Researcher: A phenylalanine on a helix, flanked by arginines, marks this site on large ribosomal subunit protein uL29 from unclassified Candidatus Dependentiae.

The target is: MKEKKDLKKLDAVALKQEVDSLRKELFNLRLNKITGQVKDYTQFGKLKVQIARALTFITQQEQAKSQEFENKKS

The starting antibody Fv is: VH: QVQLVQSGAEVKKPGSSVKVSCKASGYTFSDYFMSWVRQAPGQGLEYLGIIDPAVLYPNYNEKFKGRVTITADKSTSTAYMELSSLRSEDTAVYYCARIPIGDDGTPDNREVWGQGTMVTVSS VL: DVVMTQSPLSLPVTLGQPASISCRSSQSLLNSNGKSALYWFQQRPGQSPRRLIYKASNRDSGVPDRFSGSGSGTDFTLKISRVEAEDVGVYYCMQFLTPQITFGQGTKLEIK

Predicted starting complex, target first:
Amino acid sequence: MKEKKDLKKLDAVALKQEVDSLRKELFNLRLNKITGQVKDYTQFGKLKVQIARALTFITQQEQAKSQEFENKKS
Amino acid sequence: QVQLVQSGAEVKKPGSSVKVSCKASGYTFSDYFMSWVRQAPGQGLEYLGIIDPAVLYPNYNEKFKGRVTITADKSTSTAYMELSSLRSEDTAVYYCARIPIGDDGTPDNREVWGQGTMVTVSS
Amino acid sequence: DVVMTQSPLSLPVTLGQPASISCRSSQSLLNSNGKSALYWFQQRPGQSPRRLIYKASNRDSGVPDRFSGSGSGTDFTLKISRVEAEDVGVYYCMQFLTPQITFGQGTKLEIK
């Protein structure tokens, strides 16, 4: 079981890097299924959930920055 | 009736970019990896990269790193390959192909290729 | 990179006679299940490639039984027991042990 990272502590750059890392991990699991090498698929759902959470935090941070910029202009 | 339909032929100048589309039908798009392969006139097959549409993660041939970008749009069941900084040696037919799952050669899990897209790079 | 080397590159053959194409990889293609990640493709003139053989020796659906694959590890062979006119084209071996897919140079089969 890979250690979960605390996504709330990451800034947008670190979140984007984490999404890339998680996508690569899920890609490798699916690749091993394609080549007939995977024996344990329990991680598919967990990785998908963690990717979705990281993407949500990215969106929230980008929206907060956009609102902060608009407030300073007004 | 698994089908891959690619965008039309393109003529490009050196230094520009090309983006080829591959629209999939007849199967669940995100269930299969999509590969891109090219073939220069009179030459063999050359791998460009693959993408997993379920997670939108590509893997590229190292020869093309920095020049190739492979993406997918799940809502339209379409994969894309973009090649930048084009050179005359990039003149080729570009194919998309669905990668079968596992060791199963059944008709439903068969490999399927697009019709190919000719990209001509000339001054 | 895994280098795939085919021989011969040109294969003129008489109709009804056997044909044999060799493919050698620079590294073992055995996966963890003891199967070789080696695939054979046919490309008829003017057409997209078509997979014939997967995992070294298994025919895809709809591939005539005159096509057979053999070999393991680094040395592989595609055989056509009786060449027919429709078999004209270029044949490629391909490895997919890792996502860094590589192809052999191709073998052009012609009727002489």
């Amino acid at each position: 079981m890979k250690e979960k990272k605390d996504l709330k502590k990451l800034d947008a750059v670190a979140l984007k890097q984490e999404v890339d890392s998680l996508r690569k991990e899920l890609f490798n699991l699916r690749l091993n299924k394609i080549t007939g090498q995977v024996k344990d698929y329990t991680q598919f759902g967990k990785l998908k959930v963690q990717i979705a959470r990281a993407l949500t935090f990215i969106t929230q941070q980008e929206q907060a920055k956009s609102q902060e910029f608009e407030n300073k202009k007004s | 009736q698994v089908q891959l339909v690619q965008s039309g032929a393109e003529v490009k100048k050196p230094g520009s970019s090309v983006k080829v589309s591959c629209k999939a039908s007849g199967y669940t798009f995100s269930d299969y990896f999509m590969s891109w392969v090219r073939q220069a006139p009179g030459q063999g097959l050359e791998y460009l990269g693959i993408i997993d549409p379920a997670v939108l993660y590509p893997n590229y041939n190292e020869k093309f790193k920095g020049r190739v970008t492979i993406t997918a749009d799940k809502s339209t069941s379409t994969a894309y390959m973009e090649l930048s900084s084009l050179r005359s040696e990039d003149t080729a037919v570009y194919y998309c192909a669905r990668i079968p799952i596992g060791d199963d050669g059944t008709p439903d899990n068969r490999e399927v290729w697009g019709q190919g897209t000719m990209v001509t790079v000339s001054s | 990179d895994v280098v795939m080397t085919q021989s011969p590159l040109s294969l003129p053959v008489t109709l009804g006679q056997p044909a044999s194409i060799s493919c050698r990889s620079s590294q073992s293609l055995l996966n963890s299940n003891g199967k070789s990640a080696l695939y054979w493709f046919q490309q008829r003139p003017g057409q997209s490639p078509r997979r014939l053989i997967y995992k070294a020796s298994n025919r895809d659906s709809g591939v005539p039984d005159r096509f057979s694959g053999s070999g393991s590890g680094t040395d592989f062979t595609l055989k056509i027991s009786r060449v027919e006119a429709e078999d004209v084209g270029v044949y490629y071996c391909m490895q997919f042990l890792t996502p860094q897919i590589t192809f052999g140079q191709g073998t052009k089969l012609e009727i002489k």

Modeller: All structures and outcomes here are computed, and none is measured. Numbering is sequential along each chain. Binder residues are marked heavy or light, and the rest are the target's.

That phenylalanine, Phe27, meets heavy Phe33 and CDR-H2, where heavy Asp52 also forms a salt bridge with Arg30. The light chain covers Leu31, Ile34 and the helix end.

Researcher: The first mutant has arginine in place of heavy Tyr57, which contacts Arg23, Lys24 and Phe27, and histidine in place of heavy Gly102, which grazes Lys33 and Ile34. True or false: it binds less tightly than the start.

Modeller: False; predicted binding is roughly equal, so the start remains the incumbent. The arginine pairs with Asp20 but loses Arg23, and the histidine only brushes Lys33. Gains and losses, here and elsewhere, may cancel.

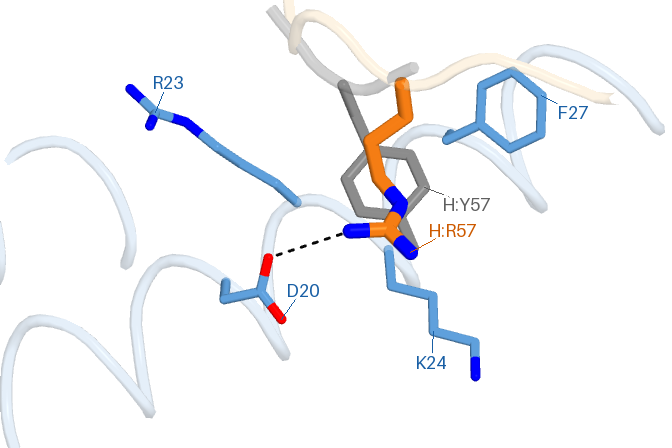
Arginine (orange) in place of heavy Tyr57 (gray), with target Asp20, Arg23, Lys24 and Phe27 (blue). The close-ups each come from a single predicted structure, whose polar contacts are dashed; the description keeps to bonds found in a majority of the models.

Researcher: Would you keep or drop tryptophan in place of heavy Ile101, which rests against Lys33 from CDR-H3?

Modeller: Either way; modelled binding doesn't shift, so isoleucine stays. The indole also reaches Arg30 and Ile34, without evident benefit.

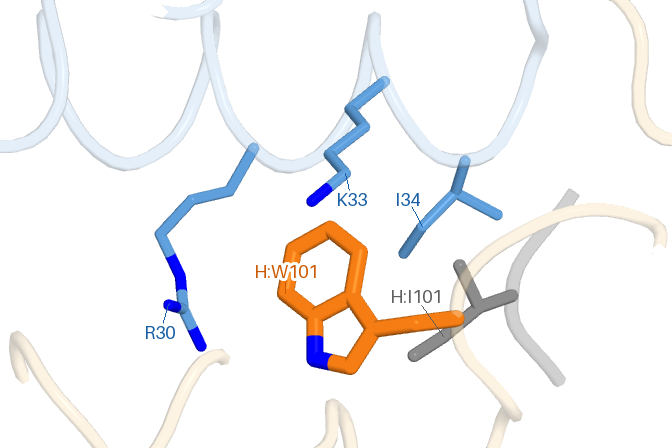
Tryptophan in place of heavy Ile101, with target Arg30, Lys33 and Ile34.

Researcher: Characterise the outcome of asparagine in place of light Ala37, a CDR-L1 residue with no lasting target contact.

Modeller: Improved predicted binding, making this the incumbent. Asparagine hydrogen-bonds to the backbone of Thr35. Light Ser32 gains bonds to Gly36 and Gln37, while heavy Ile101 leaves Lys33. Helix ends expose unpaired carbonyls, which probably suits an amide donor.

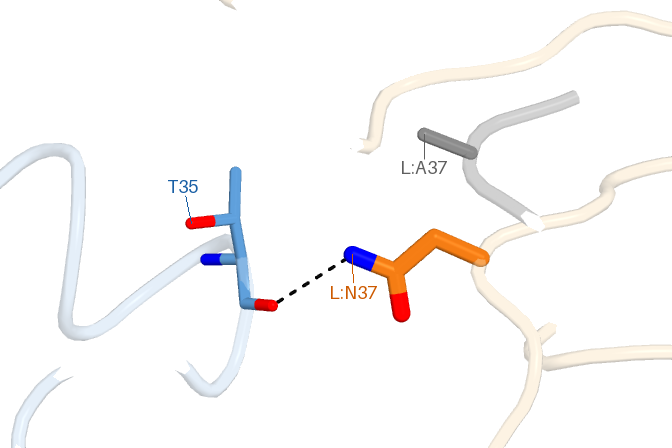
Asparagine in place of light Ala37, with target Thr35.

Researcher: Take glutamine in place of heavy Ser30 in CDR-H1, currently just brushing Arg30. True or false: it binds less tightly than the incumbent.

Modeller: False; computed binding is similar, and serine stays. The resulting hydrogen bond to Arg30 uses the binder's backbone, so it needs no particular side chain.

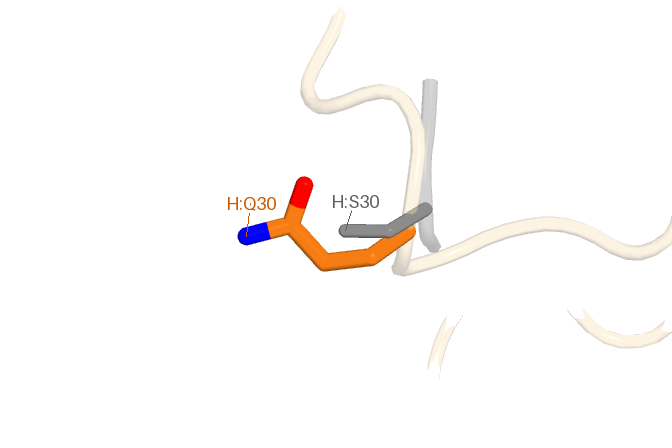
Glutamine in place of heavy Ser30.

Researcher: Keep or drop phenylalanine in place of heavy Ile101, which now has no stable contact?

Modeller: Either way; expected binding holds level, and the incumbent stands. Like tryptophan, the ring lies against Arg30, Lys33 and Ile34, so extra aromatic coverage here seems worth little.

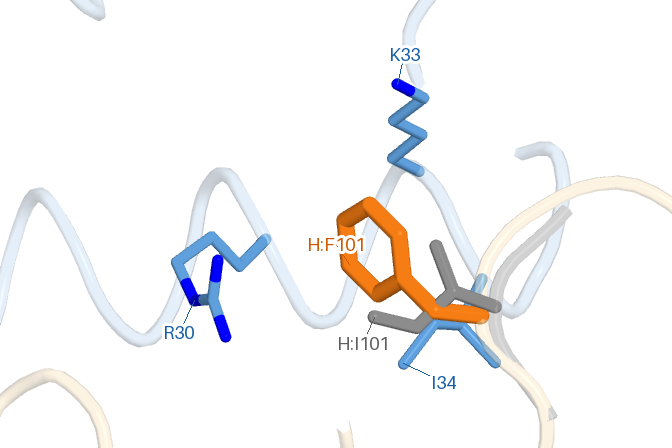
Phenylalanine in place of heavy Ile101, with target Arg30, Lys33 and Ile34.

Researcher: Characterise aspartate in place of heavy Ser30, at the fringe of Arg30.

Modeller: Unchanged predicted binding, so it isn't adopted. Its backbone bonds to Arg30, but the added charge forms no salt bridge.

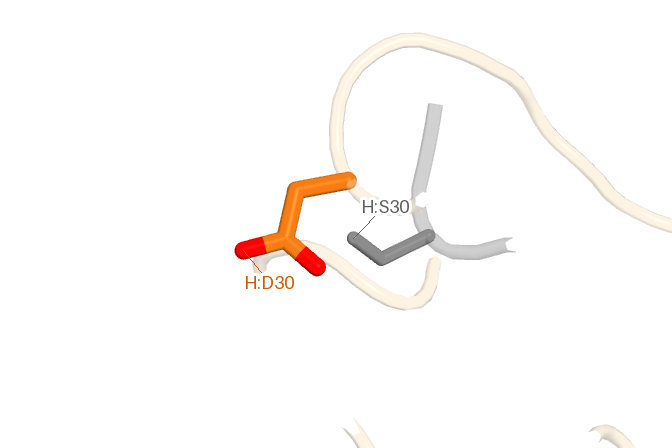
Aspartate in place of heavy Ser30.

Researcher: Consider phenylalanine in place of heavy Tyr57, which lies against Lys24 and Phe27. True or false: binding weakens.

Modeller: False; modelled binding is about equal, and the incumbent stays. Both contacts persist, suggesting the hydroxyl contributes little.

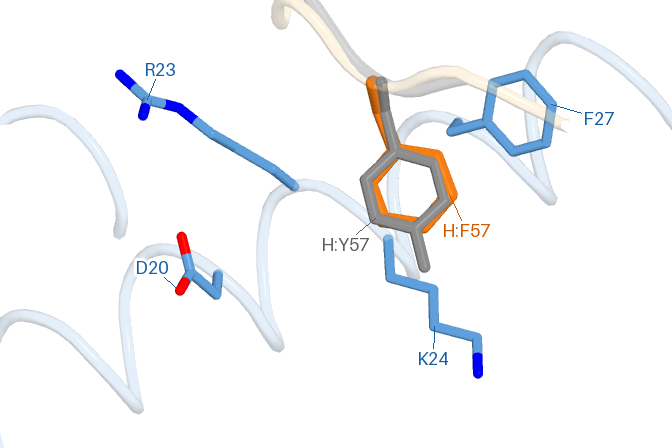
Phenylalanine in place of heavy Tyr57, with target Asp20, Arg23, Lys24 and Phe27.

Researcher: Would you keep or drop glutamate in place of heavy Asp31, which grazes Arg30 from CDR-H1?

Modeller: Either way; predicted binding doesn't move, so aspartate remains. The longer acid still hardly reaches Arg30, and heavy Ile99 loses contact with Ile34 at no apparent cost.

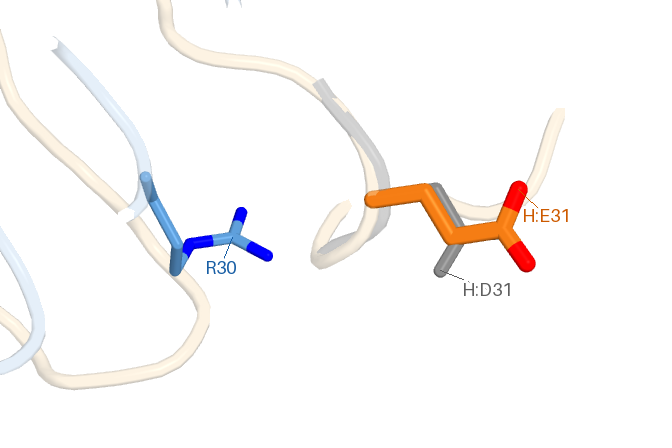
Glutamate in place of heavy Asp31, with target Arg30.

Researcher: Characterise leucine in place of heavy Ala54, which skims Arg30 from CDR-H2.

Modeller: Improved computed binding, and the leucine carries forward. It settles against Arg30. Arginine has a hydrocarbon stem beneath its charged tip, and the larger nonpolar side chain plausibly buries surface that alanine leaves open.

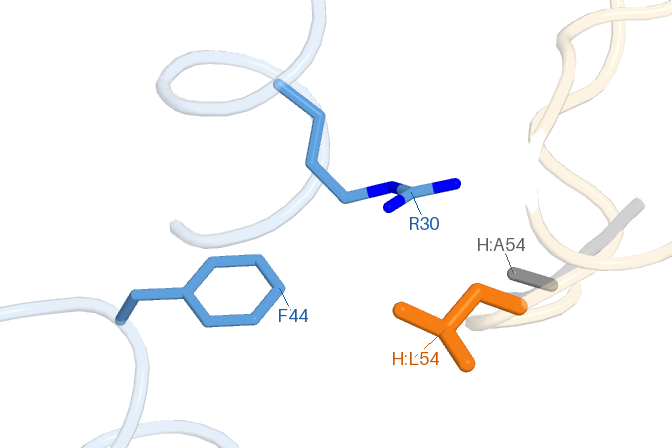
Leucine in place of heavy Ala54, with target Arg30 and Phe44.

Researcher: Take valine in place of heavy Ile99, which contacts Ile34 from CDR-H3. True or false: this mutant binds less tightly.

Modeller: False; expected binding is much the same, so isoleucine stays. Valine still reaches Ile34, so the extra carbon appears dispensable.

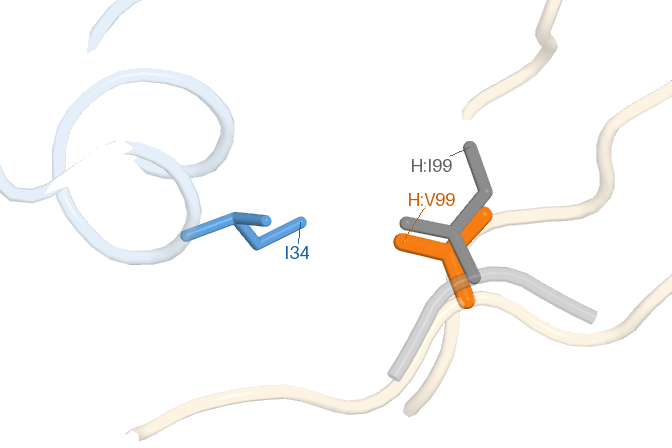
Valine in place of heavy Ile99, with target Ile34.

Researcher: This mutant has isoleucine in place of light Ser32 and alanine in place of light Pro99. The serine hydrogen-bonds with Gly36, Gln37 and Val38, and the proline, in CDR-L3, rests on Leu31. Keep or drop?

Modeller: Keep it; predicted binding improves, and both substitutions join the incumbent. Isoleucine retains a backbone bond to Gln37 and lies against Gln37 and Lys39, giving up serine's other bonds. Alanine only grazes Leu31. Light Asn31 gains contact with Gln37, while Arg23 loses its bond to heavy Val55 and an intermittent contact with heavy Tyr57. Nonpolar packing along the target loop may outweigh the losses, but neither substitution can be credited alone.

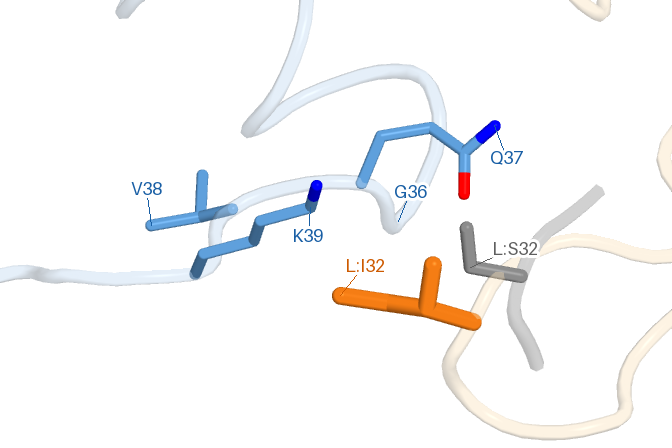
Isoleucine in place of light Ser32, with target Gly36, Gln37, Val38 and Lys39.

Researcher: Characterise tryptophan in place of heavy Ile50 together with leucine in place of heavy Asn59. Both original CDR-H2 residues contact Phe27.

Modeller: Severely impaired predicted binding, so both are discarded. Tryptophan touches Phe27 and Leu31, while leucine scarcely reaches Phe27. Heavy Ile101 regains Lys33, but light Asn31 loses its bond to the Thr35 backbone. Added bulk may shift how the helix sits, though the two substitutions' effects can't be separated.

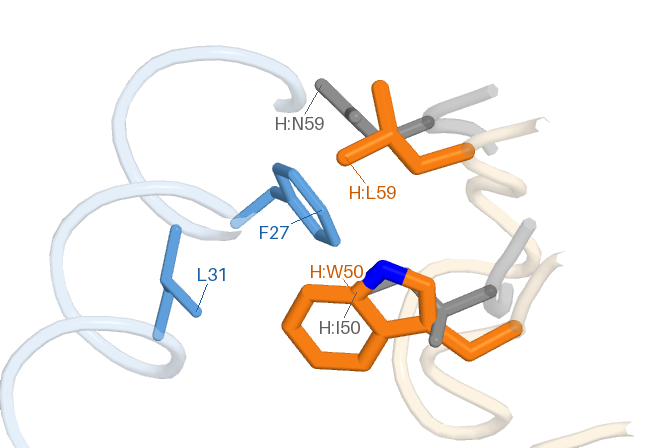
Tryptophan in place of heavy Ile50 and leucine in place of heavy Asn59, with target Phe27 and Leu31.

Researcher: Consider phenylalanine in place of heavy Tyr32, which brushes Arg30 from CDR-H1. True or false: it binds less tightly than the incumbent.

Modeller: False; modelled binding is comparable, and tyrosine stays. Phenylalanine makes no persistent contact, but there is probably little to lose here.

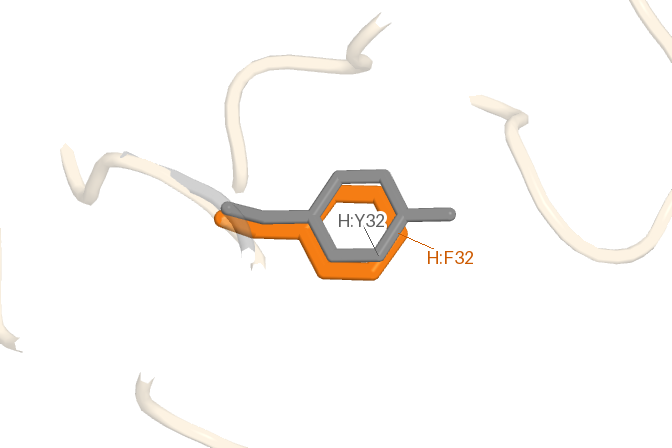
Phenylalanine in place of heavy Tyr32.

Researcher: Keep or drop asparagine in place of heavy Ser30, whose backbone bonds to Arg30 in this incumbent?

Modeller: Either way; computed binding doesn't shift, so serine remains. The backbone bond persists, as with glutamine and aspartate, which likely explains the position's indifference.

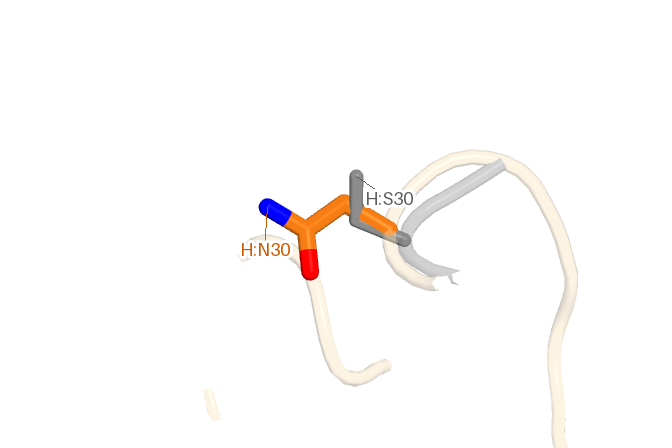
Asparagine in place of heavy Ser30.

Researcher: Characterise valine in place of heavy Tyr57, presently touching Lys24 and Phe27.

Modeller: Improved predicted binding, giving a new incumbent. Valine keeps both contacts and adds Arg23. Since arginine and phenylalanine bring no gain in earlier backgrounds, a compact, branched side chain may fit this helix face better than a long or aromatic one.

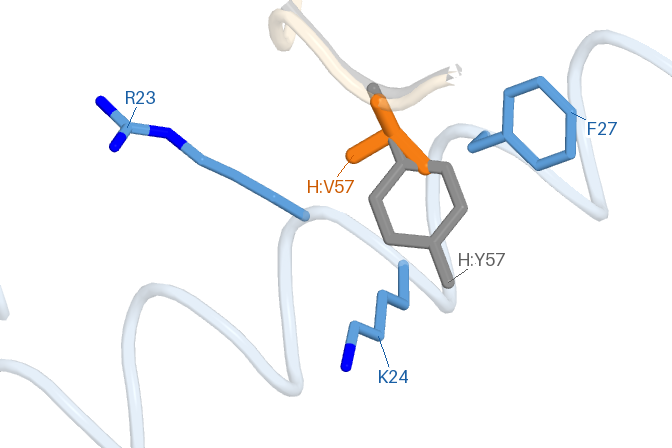
Valine in place of heavy Tyr57, with target Arg23, Lys24 and Phe27.

Researcher: Take threonine in place of heavy Asp31, still at the edge of Arg30. True or false: binding weakens.

Modeller: False; expected binding is roughly equal, and aspartate stays. Threonine also just skims Arg30, and light Lys55 loses a bond to the Ile34 backbone. Charge at this CDR-H1 position seems unimportant.

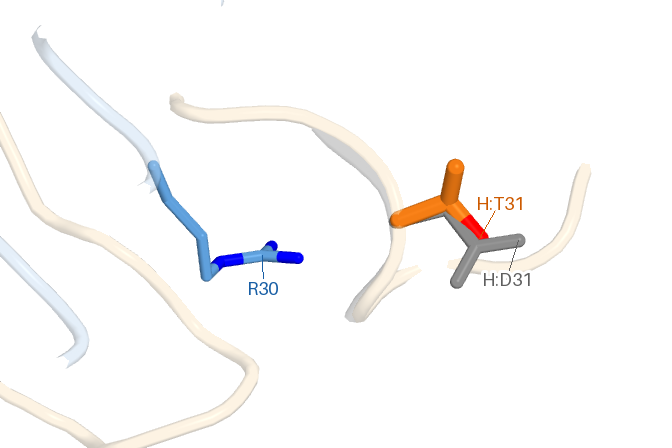
Threonine in place of heavy Asp31, with target Arg30.

Researcher: Would you keep or drop glutamine in place of light Asn33, which hydrogen-bonds to the Gly36 backbone from CDR-L1?

Modeller: Either way; predicted binding is level, so asparagine remains. Glutamine rests against Gly36 without the bond, perhaps an even trade.

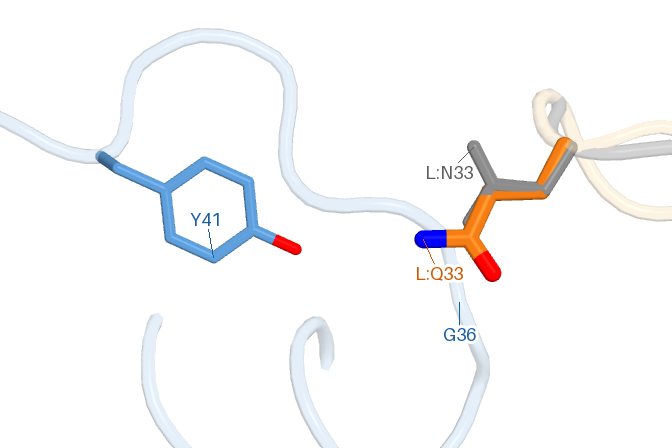
Glutamine in place of light Asn33, with target Gly36 and Tyr41.

Researcher: Which design is best overall?

Modeller: The incumbent: VH: QVQLVQSGAEVKKPGSSVKVSCKASGYTFSDYFMSWVRQAPGQGLEYLGIIDPLVLVPNYNEKFKGRVTITADKSTSTAYMELSSLRSEDTAVYYCARIPIGDDGTPDNREVWGQGTMVTVSS VL: DVVMTQSPLSLPVTLGQPASISCRSSQSLLNINGKSNLYWFQQRPGQSPRRLIYKASNRDSGVPDRFSGSGSGTDFTLKISRVEAEDVGVYYCMQFLTAQITFGQGTKLEIK

It carries heavy Leu54 and Val57, and light Ile32, Asn37 and Ala99. It is predicted to bind far better than the start, with a confidently modelled interface.

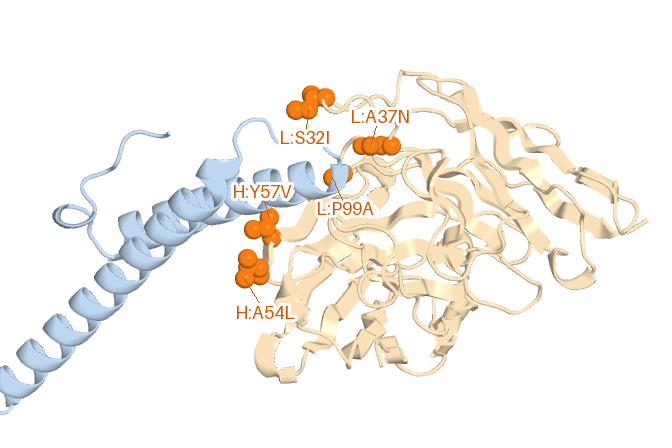
The final complex, with the target pale blue, the binder pale orange and side chains that differ from the start as orange spheres.

Researcher: What does this target want from a binder?

Modeller: The predictions favor largely nonpolar cover along the helix. Aromatic heavy Phe33 spans Phe27, Arg30, Leu31 and Ile34, while heavy Ile50 and heavy Asn59 border Phe27. Compact heavy Val55 and heavy Val57 cover the stretch from Arg23 to Phe27. Arg30 takes an acid, heavy Asp52, and an aliphatic neighbour, heavy Leu54. Light Phe96, heavy Ile99 and heavy Ile101 surround Ile34.

Where the helix turns into a loop, they favor hydrogen-bond donors facing the target's backbone, especially light Asn31 and light Asn37 at Thr35. Light Ile32 against Gln37 is favored too, though only tested alongside light Ala99.

They argue against combining tryptophan at heavy 50 with leucine at heavy 59 beside Phe27. They also show no reward for aromatics at heavy 101 or polar swaps at heavy 30 and 31.